Tuning a minibinder against an AraC effector-binding domain protein

The target is an AraC effector-binding domain-containing protein from Bacilli, and the sequence here may be just one domain of it. The binding site is a patch of helices and loops where hydrophobic side chains sit among polar and acidic ones.

Target sequence: MLLKDVEKVHKQKMKFIGFSTKASLNEDIQFNIVKNLREQILTQLPLIKNRLNDSIFLIQVYEEEEWTPDTPYTHMVAVEVKDFSVVPNAMITHTIPNGEFLVFKHRGPEENIDSTYIAMNEWLEENNYVAPRLFDIEQWEDLTAMNNHDHIIKIYIPL

Starting minibinder, 63 residues: YPDIKETAKYNIEQLREMLESGDRDPEKIKTIVNILEKAMDILGDNADEELRKEAEEVIKKVQ

Predicted starting complex, target first:
Amino acid sequence: MLLKDVEKVHKQKMKFIGFSTKASLNEDIQFNIVKNLREQILTQLPLIKNRLNDSIFLIQVYEEEEWTPDTPYTHMVAVEVKDFSVVPNAMITHTIPNGEFLVFKHRGPEENIDSTYIAMNEWLEENNYVAPRLFDIEQWEDLTAMNNHDHIIKIYIPL
Amino acid sequence: YPDIKETAKYNIEQLREMLESGDRDPEKIKTIVNILEKAMDILGDNADEELRKEAEEVIKKVQ
């Protein structure tokens, strides 16, 4: 896996609505937590009138305690919205304040994304970005292309 | 950190700790083995030979 085109970007405040579950990574492996959240939001997309873009986002929010694969953390699958004026009853809101991010790109099928995470974690360590992050974001720009070798998933690491 | 390689290593170590302590709870073993096998399947060709051998050895020892 080649990590080329790592960018540092400034993002304005981001507003999300979607579905979330608190679960460990071991639970996600067992029960397809993120996949089920994705299915949930896809059935509800017609109810969301104020989307800012066509992307679906995975937001992972970590606790301040030491992370292990058994440590629960928040998984949210969401869409970006202009405001919270209309939030479907079953959905929750999440706001990420403006800030700086490193952006990594996964190129290829979604099923291979773990190789990108491995390379990303090595790159972060080699470049002295060793502080534990409180969250990260995946941006899925086109779910219909998930098996395409040209498919891109952007991974945002807050600075 | 959503790191499936680290998750496989973690679950290998959990099984090793159970062997060392003599904790042979069959339901706990079954759960951890299932998670480890799924993690190794997700890794596929991204698992190096050492990791594959470690997973295979510990799964055999707890069976």
């Amino acid at each position: 896996m080649l990590l080329k085109d790592v960018e540092k970007v400034h993002k304005q405040k981001m507003k999300f609505i979607g579905f979330s579950t608190k679960a460990s990574l071991n639970e996600d492996i067992q029960f397809n937590i993120v996949k089920n959240l994705r299915e949930q939001i896809l059935t509800q997309l017609p109810l969301i009138k104020n989307r800012l873009n066509d992307s679906i986002f995975l937001i992972q929010v970590y606790e301040e305690e030491e992370w292990t694969p058994d440590t629960p953390y928040t998984h949210m699958v969401a869409v970006e919205v202009k405001d919270f004026s209309v939030v479907p009853n079953a959905m929750i809101t999440h706001t990420i304040p403006n800030g700086e991010f490193l952006v990594f790109k996964h190129r290829g099928p979604e099923e291979n994304i773990d190789s990108t995470y491995i390379a990303m974690n090595e790159w972060l360590e080699e470049n002295n970005y060793v502080a534990p992050r409180l969250f990260d974001i995946e941006q899925w720009e086109d779910l219909t292309a998930m098996n395409n070798h040209d498919h891109i998933i952007k991974i945002y690491i807050p600075l | 950190y959503p790191d499936i390689k680290e998750t496989a290593k973690y679950n290998i170590e959990q099984l090793r700790e159970m062997l060392e302590s003599g904790d042979r709870d069959p339901e706990k073993i079954k759960t951890i083995v299932n998670i480890l096998e799924k993690a190794m399947d997700i890794l596929g060709d991204n698992a190096d030979e050492e990791l594959r051998k470690e997973a295979e050895e510990v799964i055999k020892k707890v069976q």

At the start, the binder's N-terminal loop lies against target Y62, N121 and R133. Its first helix meets target L25, N26, I29, D114, I118 and the T68 to D70 loop, while its second helix and the following loop reach target N26, I29, Q30, D114 and S115. All structures and effects on binding here come from computation, and none from measurement. Every mutation is in the binder and is judged against the current lead, the best design so far.

1. K5L makes the modelled interaction stronger. In helix 1, the lysine rests against target I118, whereas the leucine has no consistent partner in this model. Binder Y1 also picks up a contact with target Y117. The benefit may come from how the N-terminus settles, but the contacts give no clear explanation. This candidate becomes the current lead.

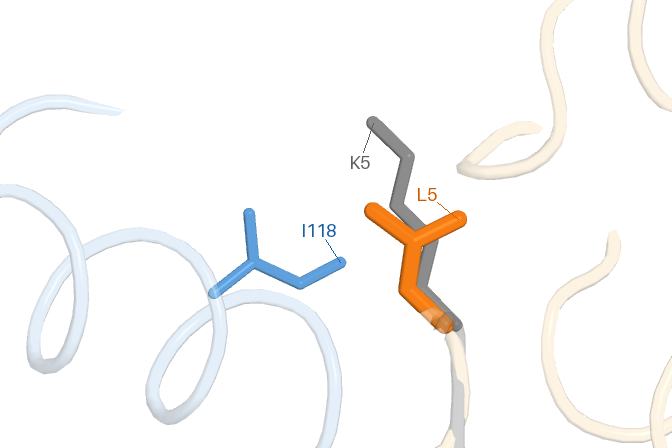
K5L beside target I118, with the old side chain in gray, the new one in orange and the target residue in blue. Dashes in these pictures mark polar contacts in a single prediction; the description keeps to bonds found in a majority of the models.

2. With N11S, the predicted interaction gets much weaker. The asparagine, in helix 1, hydrogen-bonds to target N26. Serine may be too short to do the same, although this candidate cannot be placed reliably on the target, so its contacts are unknown. The lead keeps N11.

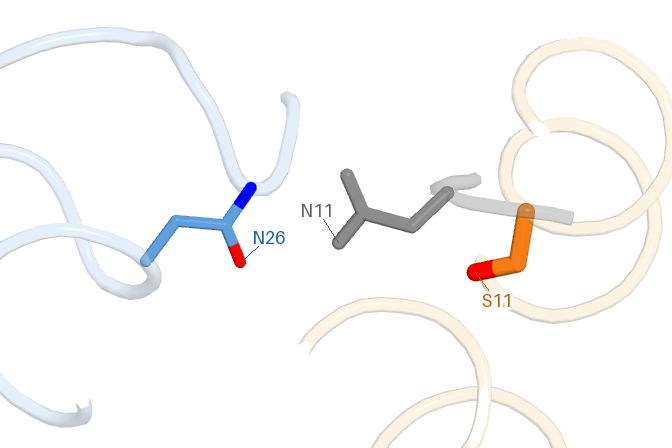
N11S, shown with target N26.

3. T7A strengthens the modelled interaction greatly. Threonine and alanine both sit against target L25 and P69 from helix 1, so the partners stay the same. A plausible reading is that this snug, nonpolar spot suits a methyl group better than a branched side chain with a hydroxyl to bury. T7A joins K5L in the current lead.

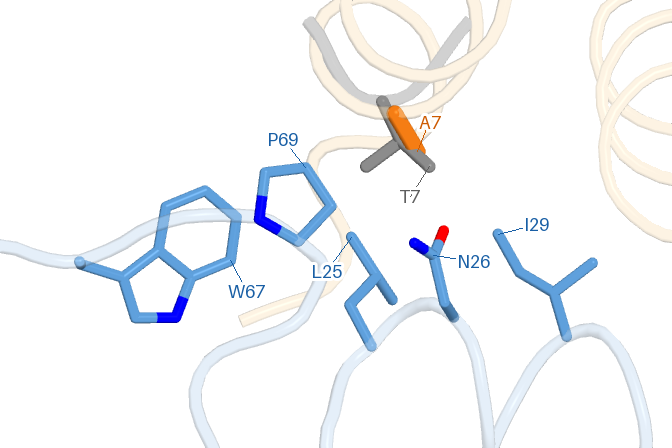
T7A among target L25, N26, I29, W67 and P69.

4. N11L leaves the computed interaction much weaker and is dropped. Leucine is close to asparagine in size, but its side chain cannot hydrogen-bond, and it only grazes target N26. Bulk alone apparently cannot replace the pairing of two amides.

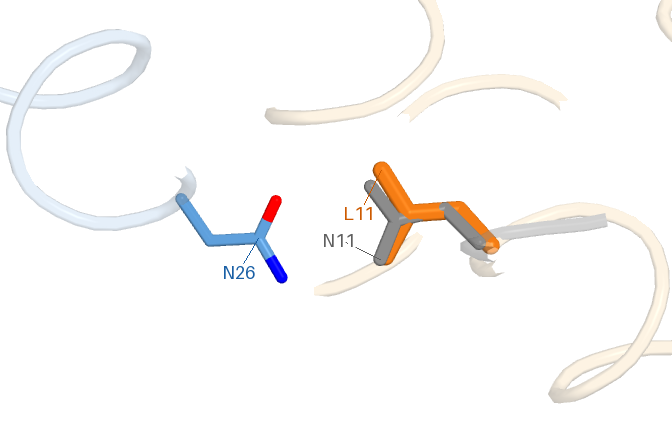
N11L next to target N26.

5. The modelled interaction gets much weaker with I35L. Either side chain lies against target N26, I29 and Q30 from helix 2, but binder N46 loses the hydrogen bond it makes to target S115 in the current lead. Moving the side chain's branch point may change how the helix sits, with effects further along the chain. I35 stays.

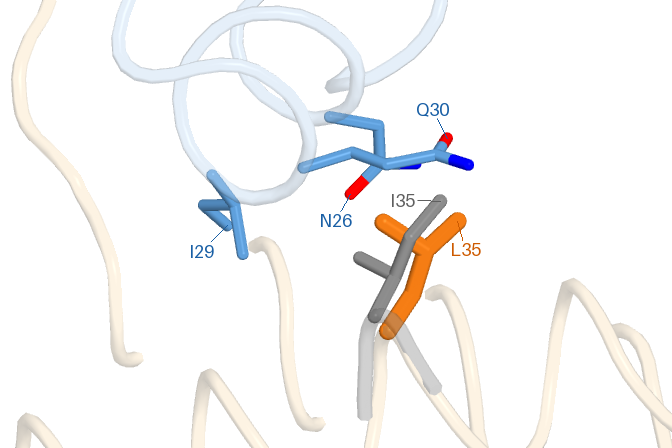
I35L against target N26, I29 and Q30.

6. T31H weakens the predicted interaction, so it is not kept. This helix 2 position is at the rim, where both threonine and histidine only brush target Q30. The larger ring gains no packing, and the hydrogen bond from binder N46 to target S115 disappears again. The local contacts do not explain the decline.

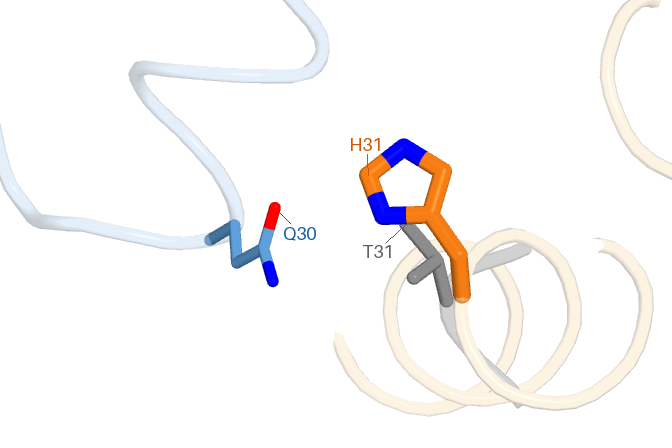
T31H near target Q30.

7. A39L gives a much weaker modelled interaction. In helix 2, alanine hardly reaches target I29, while leucine presses against it. Binder Y1 gains a contact with target D114 and a backbone hydrogen bond to target D136, and binder P2 meets target L25. However, binder I4, A7 and I35 lose their contacts with target I29, L25 and Q30, respectively. The extra bulk seems to wedge the binder into a poorer position, and the lead retains A39.

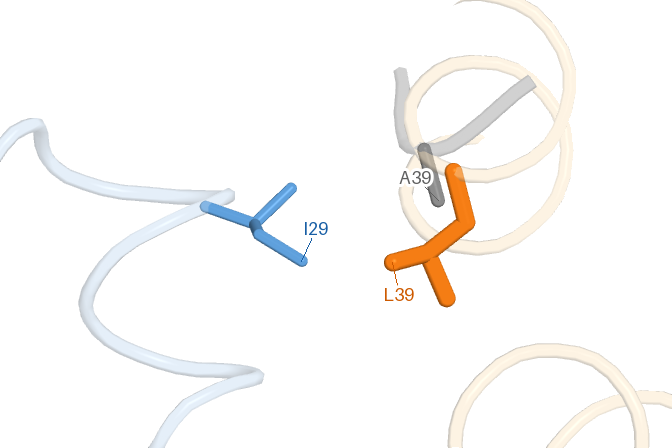
A39L alongside target I29.

8. N46L leaves the computed interaction about the same. In the loop after helix 2, asparagine hydrogen-bonds to target S115 and touches both it and target I118. Leucine gives up the bond, keeps both contacts and adds target D114. The extra packing may offset the lost polar interaction. The current lead is unchanged.

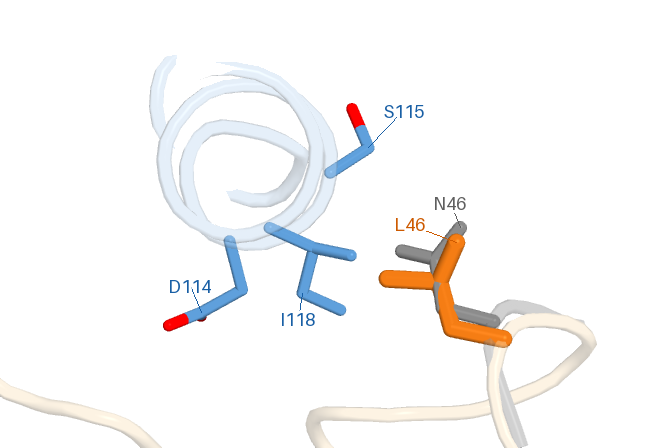
N46L with target D114, S115 and I118.

9. With I4V, the modelled interaction holds roughly steady. At the start of helix 1, isoleucine spans target I29 and D114, while the shorter valine keeps only D114. Binder I42 now meets target I29, which may compensate, and binder N46 loses its hydrogen bond to target S115. The lead keeps I4.

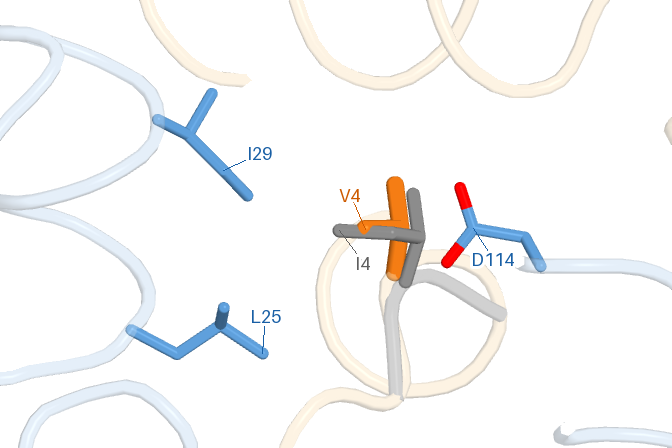
I4V among target L25, I29 and D114.

10. The predicted interaction gets stronger with D3T. In the current lead, this N-terminal loop aspartate only skims target L25, W67 and N121. Threonine settles against target I118, and binder P2 gains contacts with target Y62, W67 and Y73. A small neutral residue probably helps the loop fit against these aromatics. Binder N46 loses its hold on target S115 and I118, hydrogen bond included, so those contacts appear dispensable. D3T is carried forward with K5L and T7A.

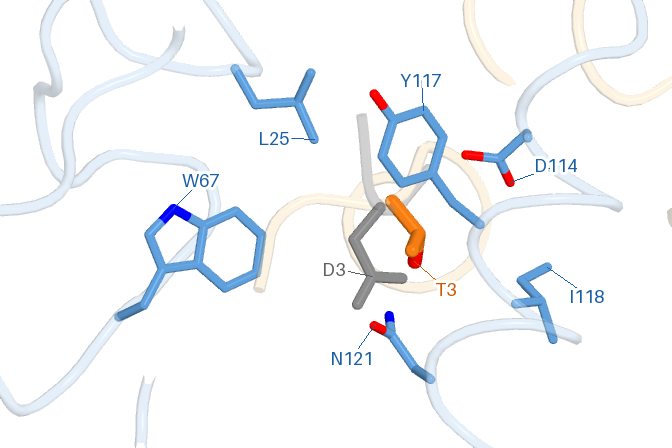
D3T with target L25, W67, D114, Y117, I118 and N121.

11. I4G makes the modelled interaction weaker and is set aside. Glycine preserves the backbone hydrogen bond to target D114 but loses the packing against target I29 and D114. Binder L5 also loses its backbone hydrogen bond to target D114, and binder A7 leaves target P69. New contacts from binder I42 to target I29 and binder N46 to target S115 do not make up for this. Since valine is tolerated, the position seems to need some hydrophobic bulk, and glycine may also loosen the helix.

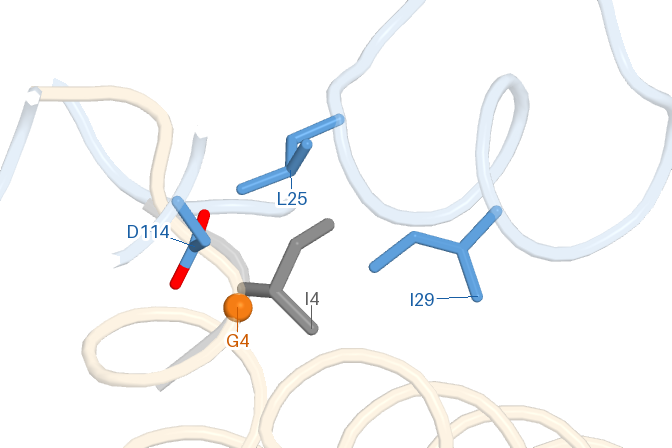
I4G beside target L25, I29 and D114.

12. N11I weakens the computed interaction. The hydrogen bond to target N26 gives way to a marginal contact, as it does with leucine. This again suggests that a hydrocarbon side chain is a poor partner for the target's amide. N11 remains in the lead.

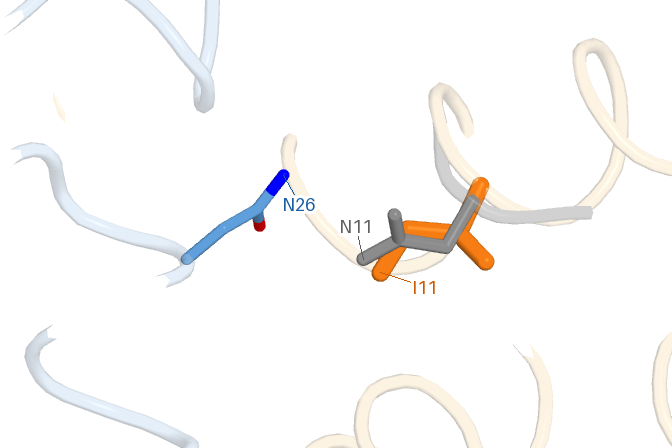
N11I near target N26.

13. P2N makes no appreciable difference to the modelled interaction. In the N-terminal loop, proline nestles against target L25, Y62, W67 and Y73, whereas asparagine makes only glancing contact with L25 and W67. Binder E6 also comes away from target W67. The contacts do not explain why losing this packing costs so little. The lead keeps P2.

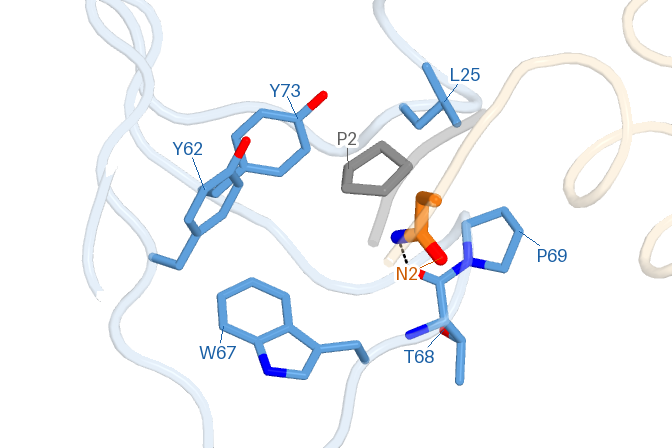
P2N among target L25, Y62, W67, T68, P69 and Y73.

14. With N11E, the predicted interaction gets weaker. Glutamate still hydrogen-bonds to target N26, but it brings a negative charge close to target D70, and binder A7 loses contact with target L25. Repulsion and the longer side chain are both plausible causes, so a hydrogen bond alone does not seem sufficient here. The candidate is dropped.

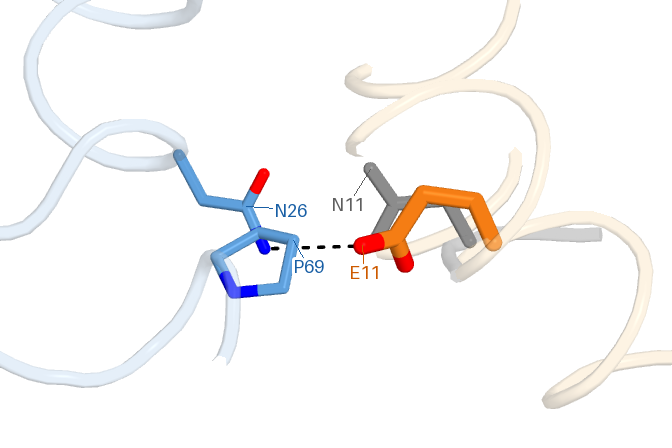
N11E with target N26 and P69.

15. Y10K greatly weakens the modelled interaction. From helix 1, tyrosine lies along target T68, P69 and D70 and hydrogen-bonds to D70. Lysine might be expected to pair with that aspartate, yet it only rests on target W67 and P69. The flat ring and its hydroxyl probably match this loop better than a flexible charged chain. Y10 stays.

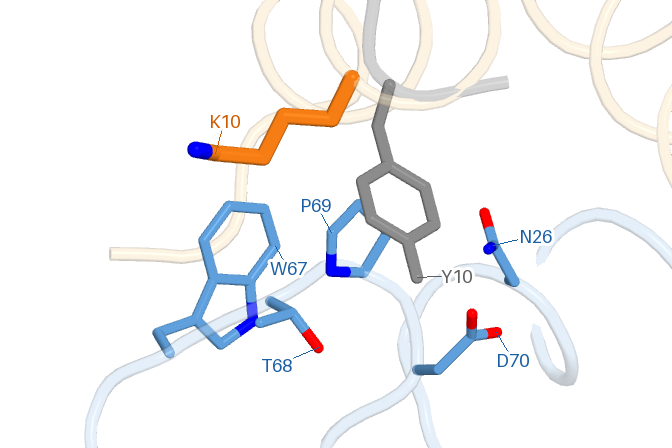
Y10K beside target N26, W67, T68, P69 and D70.

16. The computed interaction is essentially unchanged by Y1I. The terminal tyrosine touches target Y62, P132 and R133 and hydrogen-bonds to the R133 backbone. Isoleucine instead meets target Y117 and I157, with its own backbone bonding to target N121. The chain end appears to have two comparable ways to sit, and the lead retains Y1.

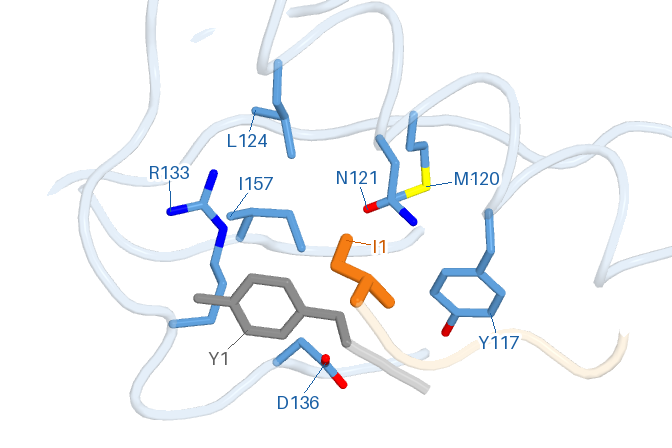
Y1I with target Y117, N121, R133, I157 and nearby residues.

17. I35F makes the predicted interaction much weaker and is not kept. Isoleucine fits against target N26, I29 and Q30, but the phenylalanine candidate has no trustworthy bound arrangement to inspect. The ring may be too large or the wrong shape for a spot where even leucine fares poorly.

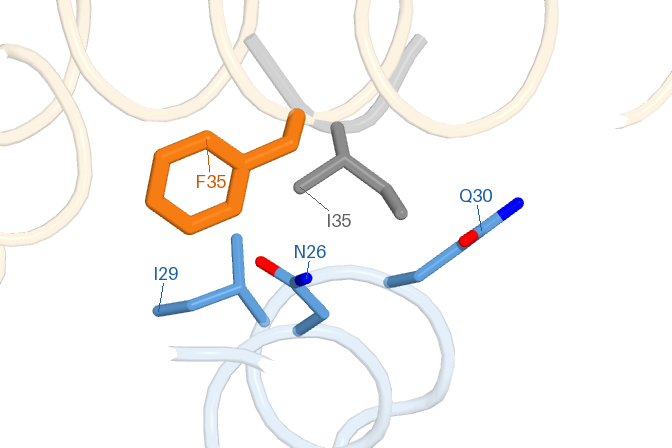
I35F near target N26, I29 and Q30.

18. I35L, now on the lead that includes D3T, gives a weaker modelled interaction. Leucine again keeps the contacts with target N26, I29 and Q30, and binder I42 gains one with target I29. This lead already lacks the bond from binder N46 to target S115, so its loss cannot be the cause here. A preference for isoleucine's particular shape is the likelier explanation, and I35 stays.

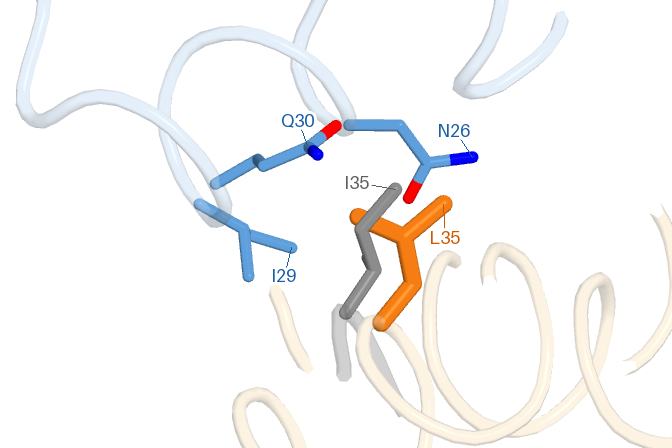
I35L alongside target N26, I29 and Q30.

The best design overall is candidate 10, which carries D3T, K5L and T7A. Its modelled interaction is much stronger than that of the starting design, and its interface is predicted with confidence.

Final sequence: YPTILEAAKYNIEQLREMLESGDRDPEKIKTIVNILEKAMDILGDNADEELRKEAEEVIKKVQ

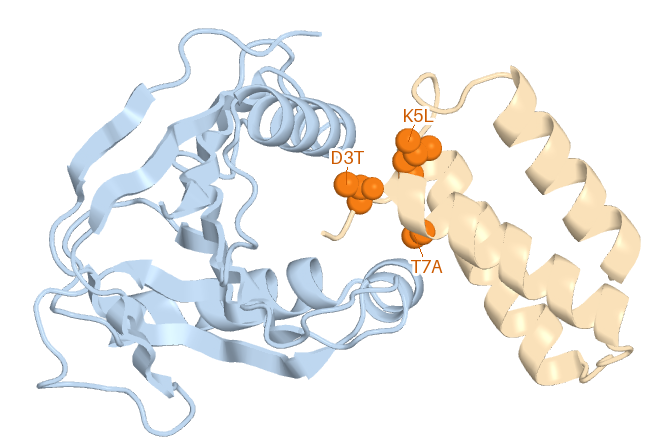
The final complex, with the target in pale blue, the binder in pale orange and the side chains changed by D3T, K5L and T7A as orange spheres.

For this target, the predictions favor an interface carried by binder positions 7, 10, 11 and 35. They prefer a small alanine at 7 against target L25 and P69, and a tyrosine at 10 that covers the target's T68 to D70 loop and bonds to D70. At 11 they prefer a neutral asparagine paired with target N26, and at 35 an isoleucine against target N26, I29 and Q30.

Near the binder's N-terminus, the models favor uncharged threonine at 3 and leucine at 5, both of which touch target I118 in the final complex. Position 4 does well with isoleucine or valine, and the backbone at 4 and 5 hydrogen-bonds to target D114. Binder positions 1, 2 and 46 each tolerate the one replacement tried.

The predictions disfavor added bulk at binder positions 31 and 39, glycine at 4, lysine at 10, and leucine or phenylalanine at 35. At 11, the shorter, hydrophobic and acidic replacements all weaken the modelled interaction.